Client: The target is a peptidase M23 domain-containing protein from Nesterenkonia: MPPRHRPSAPHPLELHLPFHGTWTVQNSPANRVPSHGTDLFGTRFAIDFIAVDRQDRTAASRSWRSALTTEPPELFFGYGLGVLAPQAGTVRVAHDGEADHAARRSQPSLLRYALGQPARIRQGPAAIAGNHVILEEPQSGCFIAVVHLRQGSIRVRSGETVSAGQLIGECGNSGNSTQPHIHLQATDSLALHRAQGVPIVFRDFRERLPAEVETTVRCGLPFNDSVVSPVRTDRFPADQTVAPDWPR

The starting minibinder is: MWNEEDYELSKMFLNKFLDQVQFELRIATSPRDKRFFRRQVKQSKLFLKIFKALHKRHLKEEKKKQ

Modelled complex:
Amino acid sequence: MPPRHRPSAPHPLELHLPFHGTWTVQNSPANRVPSHGTDLFGTRFAIDFIAVDRQDRTAASRSWRSALTTEPPELFFGYGLGVLAPQAGTVRVAHDGEADHAARRSQPSLLRYALGQPARIRQGPAAIAGNHVILEEPQSGCFIAVVHLRQGSIRVRSGETVSAGQLIGECGNSGNSTQPHIHLQATDSLALHRAQGVPIVFRDFRERLPAEVETTVRCGLPFNDSVVSPVRTDRFPADQTVAPDWPR
Amino acid sequence: MWNEEDYELSKMFLNKFLDQVQFELRIATSPRDKRFFRRQVKQSKLFLKIFKALHKRHLKEEKKKQ
């Protein structure tokens, strides 16, 4: 029986998790849409990932100074970890040069940063996204953005073709970000101020929800607060290392 | 104060921070860290409430200019 044609119905763009190791999930479209509370800048279906250790911690032990001030981004386990292309495509944007700033886990440091938001917004998309890579996926023509990358870490340039799972840069804390993390979204346009979010799903990952046993998901969206890791593939079984500054 | 884009992006940023400290509270093991992140969650929720109220007042003021 042939499937009925449904005009304008989008199919979710299938992606791979853009990392190795274990990361917790925040702002997942599995929990709500728009996942980030707004449709602006193509964020309707965006998702955030934060690297964690075996105890699900995001950073080394907190000092008393973190209660009043910012923290070095190097304290966070994700800072400097490799970020992988979530799908094959052509690099349309590879923007580097935005500084990584200190992380914030306290109200005094947050309030200071938040007061500067209007100025950062007026500086344009690079001030918000920080260092970023945008890929065009050839089959759908959709754009996939990976943002907040570490300064100086981007390994690809505009016009270059990449494979799914190819190392493209490192997790950083550039742009509009409170802590080292990966923000991933798909859009229908390269022009972020006009872009609409495109639904996404991820292939072949392990997921552990709080107080639950780990399961394997062939295709789907991870939920908020779960801890996920990609199912190992031959592309990266022996090459994955933790790189403090730049992978070899 | 801020235009609608500024408000929406700032609200997104503040919600990300709230999600961050809620996660930190959930995984905290020491009583000191639990107290600290419990305070951060409480203060972040209050700030978001005030932030939304200020935006609501701003919208009322913009209507009066019409």

Consultant: Every structure and every effect on binding here comes from computation, not measurement.

Client: The first candidate changes binder phenylalanine 13 to tyrosine and phenylalanine 37 to histidine. What happens?

Consultant: Phe13, in helix 1, rests against target Leu110, Tyr113, Asn176 and Thr178; Phe37, in helix 2, grazes target Arg105. Predicted binding is about the same, so the starting design stays. Tyr13 keeps those neighbors and adds target Arg104 and Ser177, while His37 brushes target Arg62. The retained ring probably does much the same job.

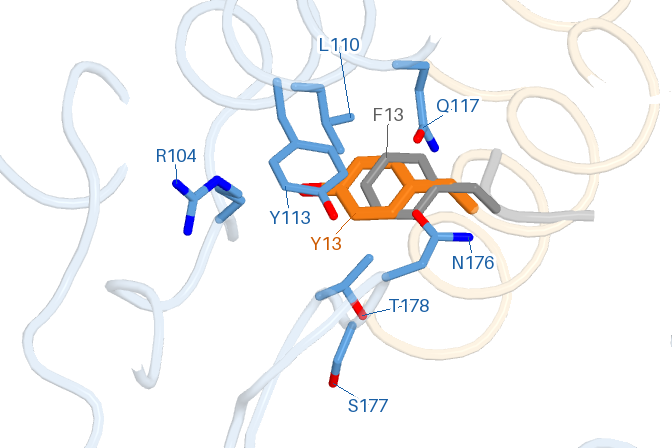
Phenylalanine 13 (gray) to tyrosine (orange), with target residues including Leu110, Tyr113 and Asn176 in blue. Here and below, any dashes link polar atoms that lie close in one sampled model; some don't hold up in repeat predictions, and the text doesn't count them.

Client: What about phenylalanine 36 to methionine and phenylalanine 47 to lysine?

Consultant: In helix 2, Phe36 contacts target Arg62 and Ala67, and Phe47 contacts target Leu111. This is a better predicted binder and becomes the running best. Met36 only skims target Ala67, and Lys47 still meets Leu111, so the contacts don't explain the gain.

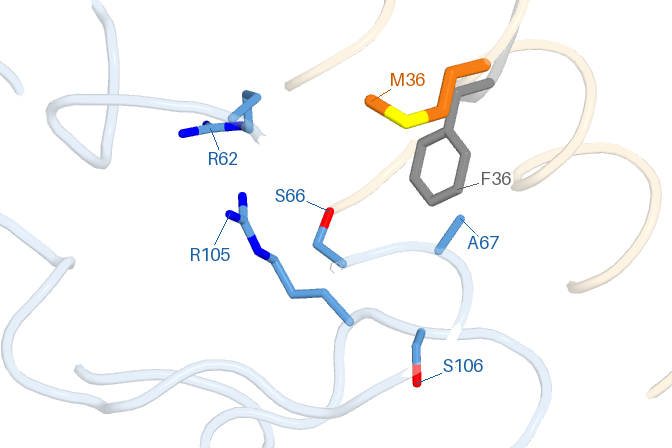
Phenylalanine 36 to methionine, near target Arg62 and Ala67.

Client: And phenylalanine 23 to tyrosine with arginine 32 to aspartate?

Consultant: Phe23, in helix 1, lies against target Thr24 and Thr58; Arg32, in helix 2, has no stable partner. The pair makes a better predicted binder, and both mutations carry forward. Tyr23 keeps that packing and hydrogen bonds to the backbone of target Asp56, while Asp32 stays unengaged. The new hydroxyl plausibly helps, though neither mutation is isolated.

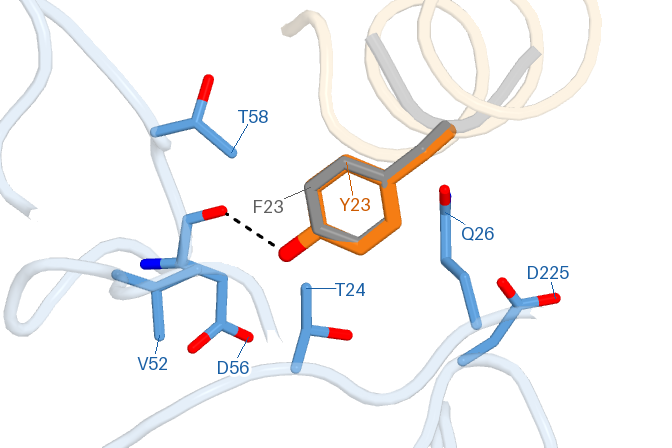
Phenylalanine 23 to tyrosine, beside target Thr24, Asp56 and Thr58.

Client: How do glutamate 4 to arginine and serine 10 to aspartate fare?

Consultant: In helix 1, Glu4 grazes target Leu40, while Ser10 touches target Gln117 and hydrogen bonds to the Ala114 backbone. The candidate is a far poorer predicted binder and is dropped. It cannot be placed reliably, so its contacts are unknown. Aspartate may be unsuitable because it brings a charge and cannot donate a hydrogen bond as serine does, but Arg4 could also matter.

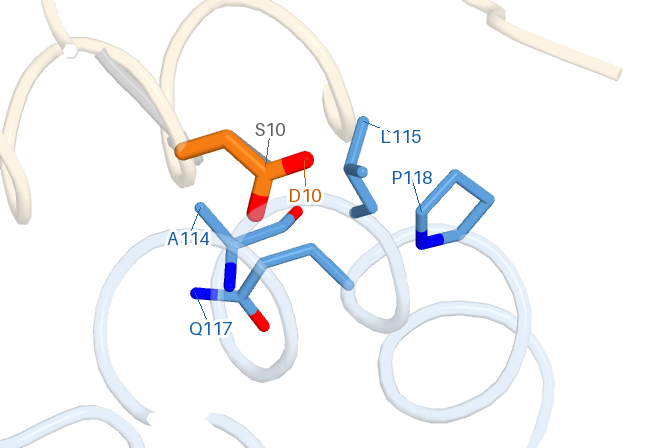
Serine 10 to aspartate, laid onto the earlier design's pose near target Ala114 and Gln117.

Client: What of lysine 16 to aspartate and phenylalanine 37 to methionine?

Consultant: Lys16, in helix 1, forms a salt bridge with target Asp48 and hydrogen bonds to His181 and His183; Phe37 now touches target Trp64. Predicted binding hardly changes, and the running best stands. Asp16 hydrogen bonds to target Asn27 but sits near the like charge of Asp48, and Met37 brushes target Arg62. A new salt bridge from binder Glu24 to target Arg104 may compensate.

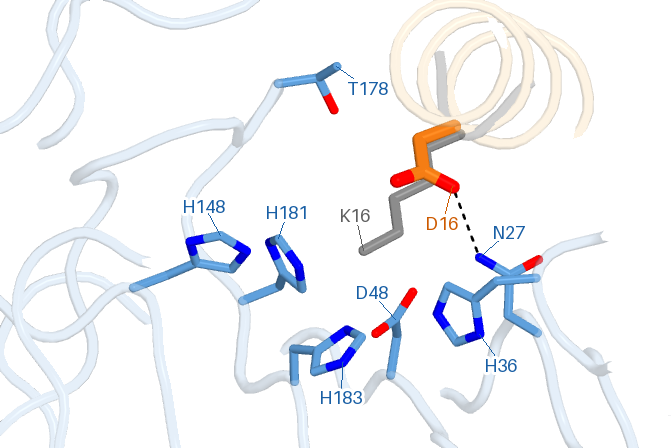
Lysine 16 to aspartate, among target Asn27, Asp48, His181 and His183.

Client: Suppose phenylalanine 13 to tyrosine comes with phenylalanine 51 to tyrosine?

Consultant: Phe13 nestles among target Arg104, Leu110, Tyr113 and Asn176 through Thr178; Phe51, in helix 2, covers target Ala114 and Leu115. A poorer predicted binder results, and it is set aside. Tyr13 keeps most contacts. Tyr51 leaves target Leu115 and hydrogen bonds to the Ala114 backbone, while binder Ser10 loses its bond there. Since Tyr13 is tolerated earlier, Tyr51 is the likelier cause.

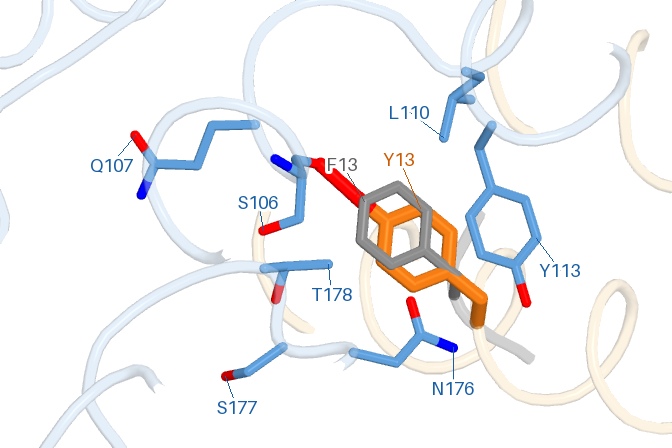
Phenylalanine 13 to tyrosine, with target Leu110, Tyr113 and Thr178.

Client: What follows from glutamate 4 to leucine and phenylalanine 13 to histidine?

Consultant: Glu4 just reaches target Leu40, and Phe13 occupies the pocket by target Leu110 and Tyr113. This one is a far poorer predicted binder, so neither mutation stays. Leu4 finds no lasting partner. His13 hydrogen bonds to target Gln117 and Asn176 but loses Arg104, Leu110, Ser177 and Thr178. Polar bonds may not repay the lost packing, although losing Glu4 could contribute.

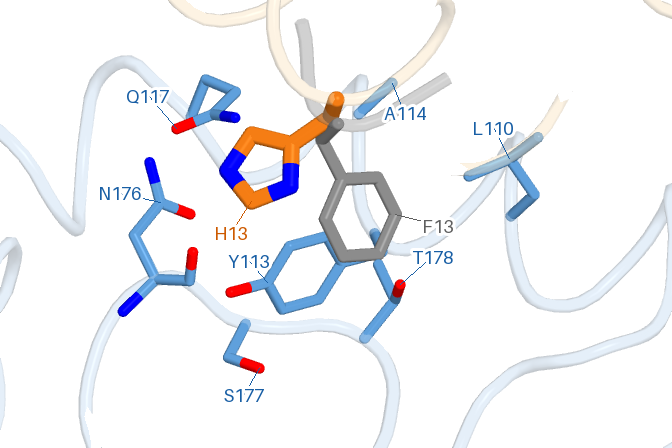
Phenylalanine 13 to histidine, near target Tyr113, Gln117 and Asn176.

Client: And glutamate 8 to proline with phenylalanine 17 to methionine?

Consultant: Along helix 1, Glu8 meets target Thr38 and Leu40, and Phe17 meets target Arg104, Arg105 and Leu110. The candidate is a poorer predicted binder and is not kept. Met17 retains those partners and adds target Thr178, while Pro8 keeps only Leu40. Proline lacks a backbone hydrogen bond donor and may disturb the helix.

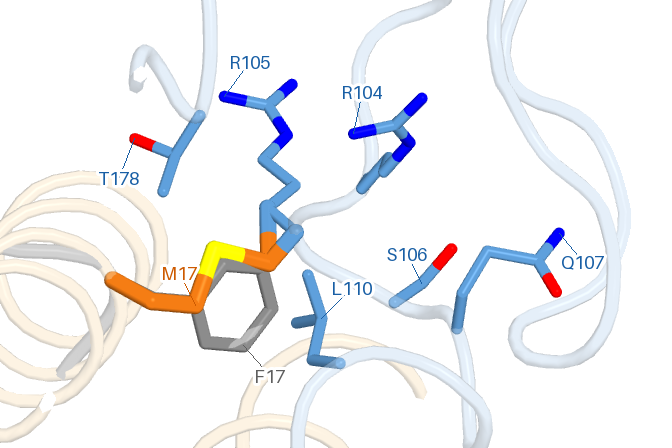
Phenylalanine 17 to methionine, beside target Arg104, Arg105 and Leu110.

Client: How about phenylalanine 13 to glutamine and serine 44 to valine?

Consultant: Phe13 sits in the pocket by target Tyr113, and Ser44, in helix 2, hydrogen bonds to target Gln107. Together they give a poorer predicted binder, leaving the running best in place. The binder shifts: Gln13 hydrogen bonds to target Asn176 but leaves Leu110 and Tyr113, and Val44 makes no lasting contact. Losing either the ring or the hydroxyl could be responsible.

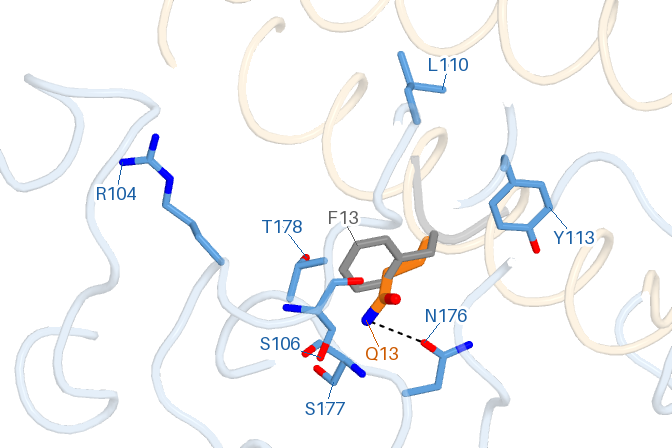
Phenylalanine 13 to glutamine, with target Ser106, Asn176 and Thr178.

Client: What do aspartate 19 to leucine and arginine 39 to tryptophan do?

Consultant: Asp19, in helix 1, skims target Gln26 and Asn27; Arg39, in helix 2, has no consistent contact. They yield a better predicted binder, the new running best. The Leu19 backbone hydrogen bonds to target Gln26, and Trp39 settles against target Trp64, Leu68 and Gln107. Covering that largely hydrophobic patch with a broad ring probably helps, though the two mutations' effects cannot be separated.

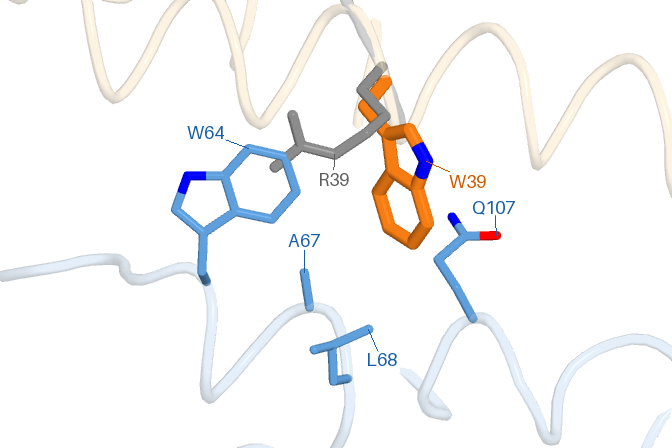
Arginine 39 to tryptophan, by target Trp64, Leu68 and Gln107.

Client: From there, what about leucine 19 to asparagine and valine 21 to phenylalanine?

Consultant: Leu19 has its backbone bond to target Gln26, and nearby Val21 grazes target Arg104. This is a poorer predicted binder and is discarded. Asn19 hydrogen bonds to target Asn27 and Phe21 leans on target Arg105, but binder Lys16 loses its histidine bonds and Trp39 loses target Leu68. The local gains may cost fit elsewhere.

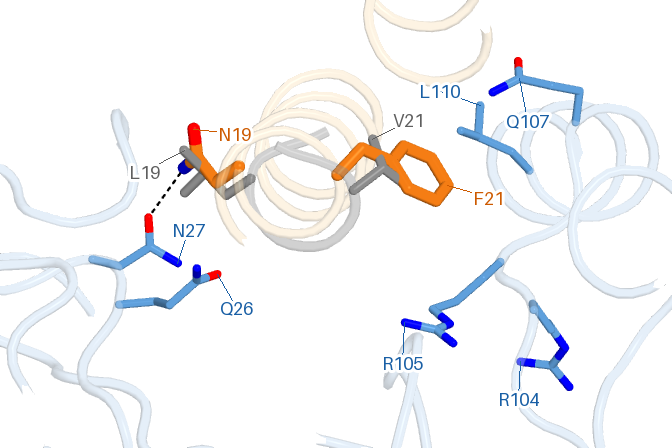
Leucine 19 to asparagine and valine 21 to phenylalanine, near target Gln26, Asn27 and Arg105.

Client: And phenylalanine 17 to alanine with serine 44 to threonine?

Consultant: Phe17 touches target Arg104, Arg105, Leu110 and Thr178, and Ser44 bonds to target Gln107. The result is a comparable predicted binder, so the running best holds. Ala17 keeps only target Leu110, while Thr44 preserves the hydrogen bond. The ring at 17 seems less important than its contacts suggest.

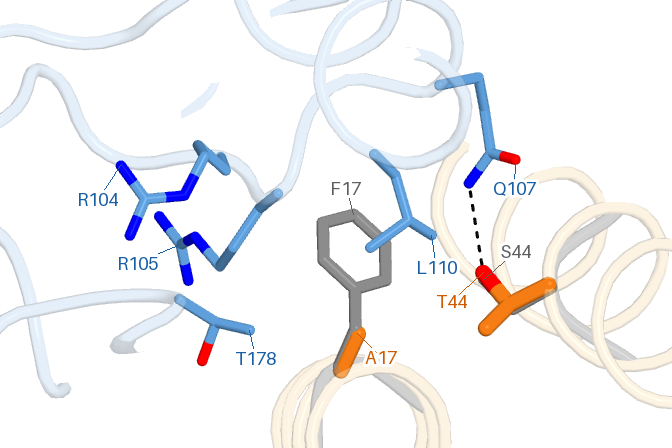
Phenylalanine 17 to alanine and serine 44 to threonine, with target Gln107 and Leu110.

Client: What happens with serine 10 to histidine and lysine 47 to alanine?

Consultant: Ser10 bonds to the target's Ala114 backbone; Lys47 now hydrogen bonds to target Gln107 and touches Leu110. Predicted binding stays about level, and neither mutation is adopted. His10 hydrogen bonds to target Tyr113 and the Pro118 backbone, and Ala47 keeps target Leu110. The new bonds may offset those lost.

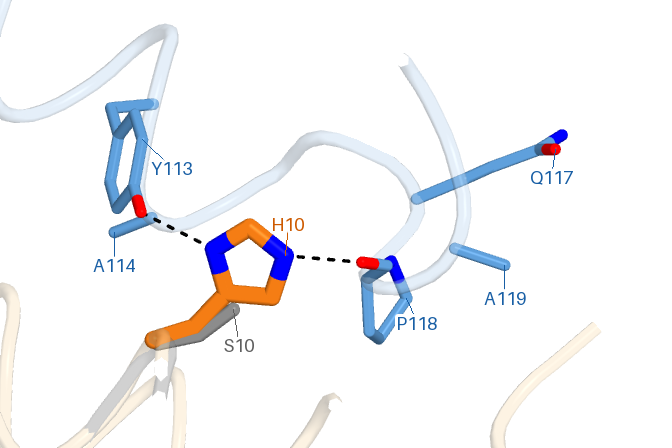
Serine 10 to histidine, beside target Tyr113, Ala114 and Pro118.

Client: How do tyrosine 23 to isoleucine and lysine 47 to isoleucine compare?

Consultant: Tyr23 engages target Thr24, Thr58 and the Asp56 backbone, and Lys47 engages target Gln107 and Leu110. The candidate is a poorer predicted binder and goes no further. Ile23 reaches only target Gln26, while Ile47 touches target Gln107 and Leu111 without hydrogen bonding. Since alanine is tolerated at 47, losing Tyr23 is the likelier cause.

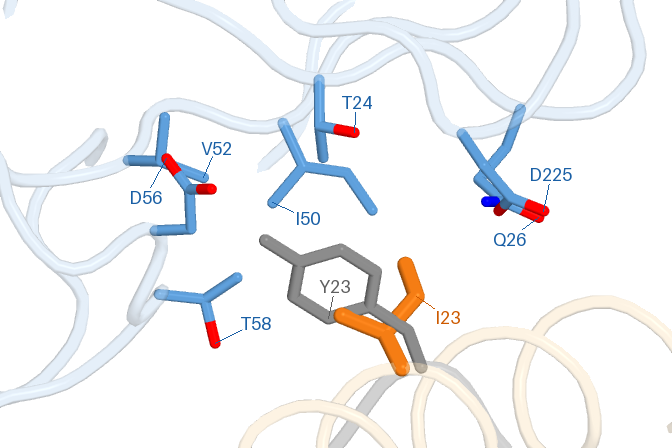
Tyrosine 23 to isoleucine, among target Thr24, Gln26, Asp56 and Thr58.

Client: What of aspartate 6 to glycine and glutamine 43 to asparagine?

Consultant: Asp6, in helix 1, contacts target Pro118 and Ile121 and forms a salt bridge with Arg122; Gln43, in helix 2, meets target Gln107. Little changes in predicted binding, and the running best remains. Gly6 merely brushes target Gln117 and Ile121, and Asn43 grazes target Gln107, suggesting that the original contacts contribute little.

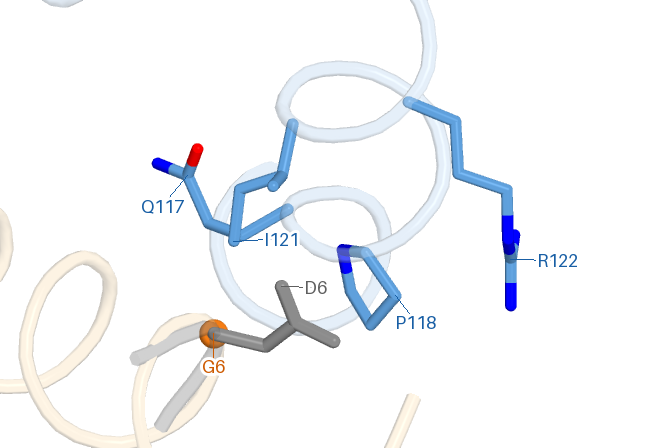
Aspartate 6 to glycine, near target Pro118, Ile121 and Arg122.

Client: And phenylalanine 17 to valine with glutamate 24 to aspartate?

Consultant: Phe17 lies against target Arg104, Arg105, Leu110 and Thr178. Glu24, in helix 1, hydrogen bonds to target Thr58 and pairs with Arg62 and Arg104. This is a similar predicted binder and is not adopted. Val17 loses only target Arg104, while Asp24 forms salt bridges with target Arg62 and Arg105. The arginine cluster apparently accommodates either acid.

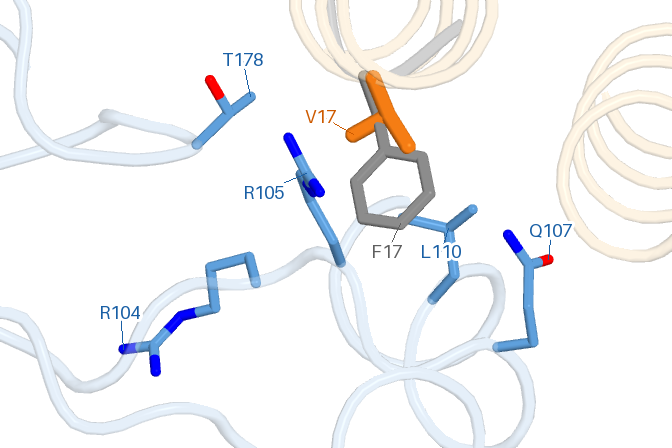
Phenylalanine 17 to valine, with target Arg105, Leu110 and Thr178.

Client: Which design is best overall?

Consultant: It carries Leu19, Tyr23, Asp32, Met36, Trp39 and Lys47, and is a far better predicted binder than the start, with a confidently modelled interface: MWNEEDYELSKMFLNKFLLQVQYELRIATSPDDKRMFRWQVKQSKLKLKIFKALHKRHLKEEKKKQ

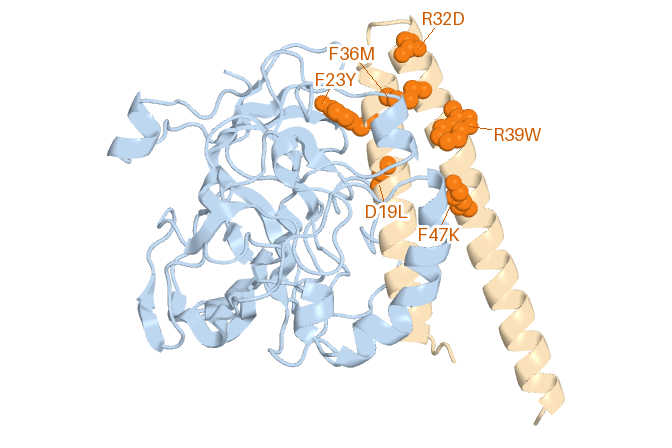
The final complex, with the target pale blue, the binder pale orange and the changed side chains as orange spheres.

Client: What does this target want from a binder?

Consultant: Because the mutations come in pairs, individual roles are inferences. On helix 1, the predictions favor phenylalanine or tyrosine at 13, against target Tyr113, Asn176 and Thr178, and tyrosine at 23, combining packing with a bond to the target's Asp56 backbone. On helix 2, they favor tryptophan at 39 over target Trp64 and Leu68, phenylalanine at 51 by target Ala114 and Leu115, and perhaps a small hydroxyl side chain at 44 for target Gln107. Binder Leu19, Asp32, Met36 and Lys47 accompany gains, with less certain roles.

Binder positions 6, 17, 37 and 43 look tolerant, either acid serves at 24, and even the Lys16 salt bridge appears replaceable. The predictions lean against histidine or glutamine at 13, aspartate at 10, proline at 8, isoleucine at 23, tyrosine at 51, and Asn19 paired with Phe21. Replacing binder Glu4 also deserves caution, since both candidates that do so are far poorer predicted binders.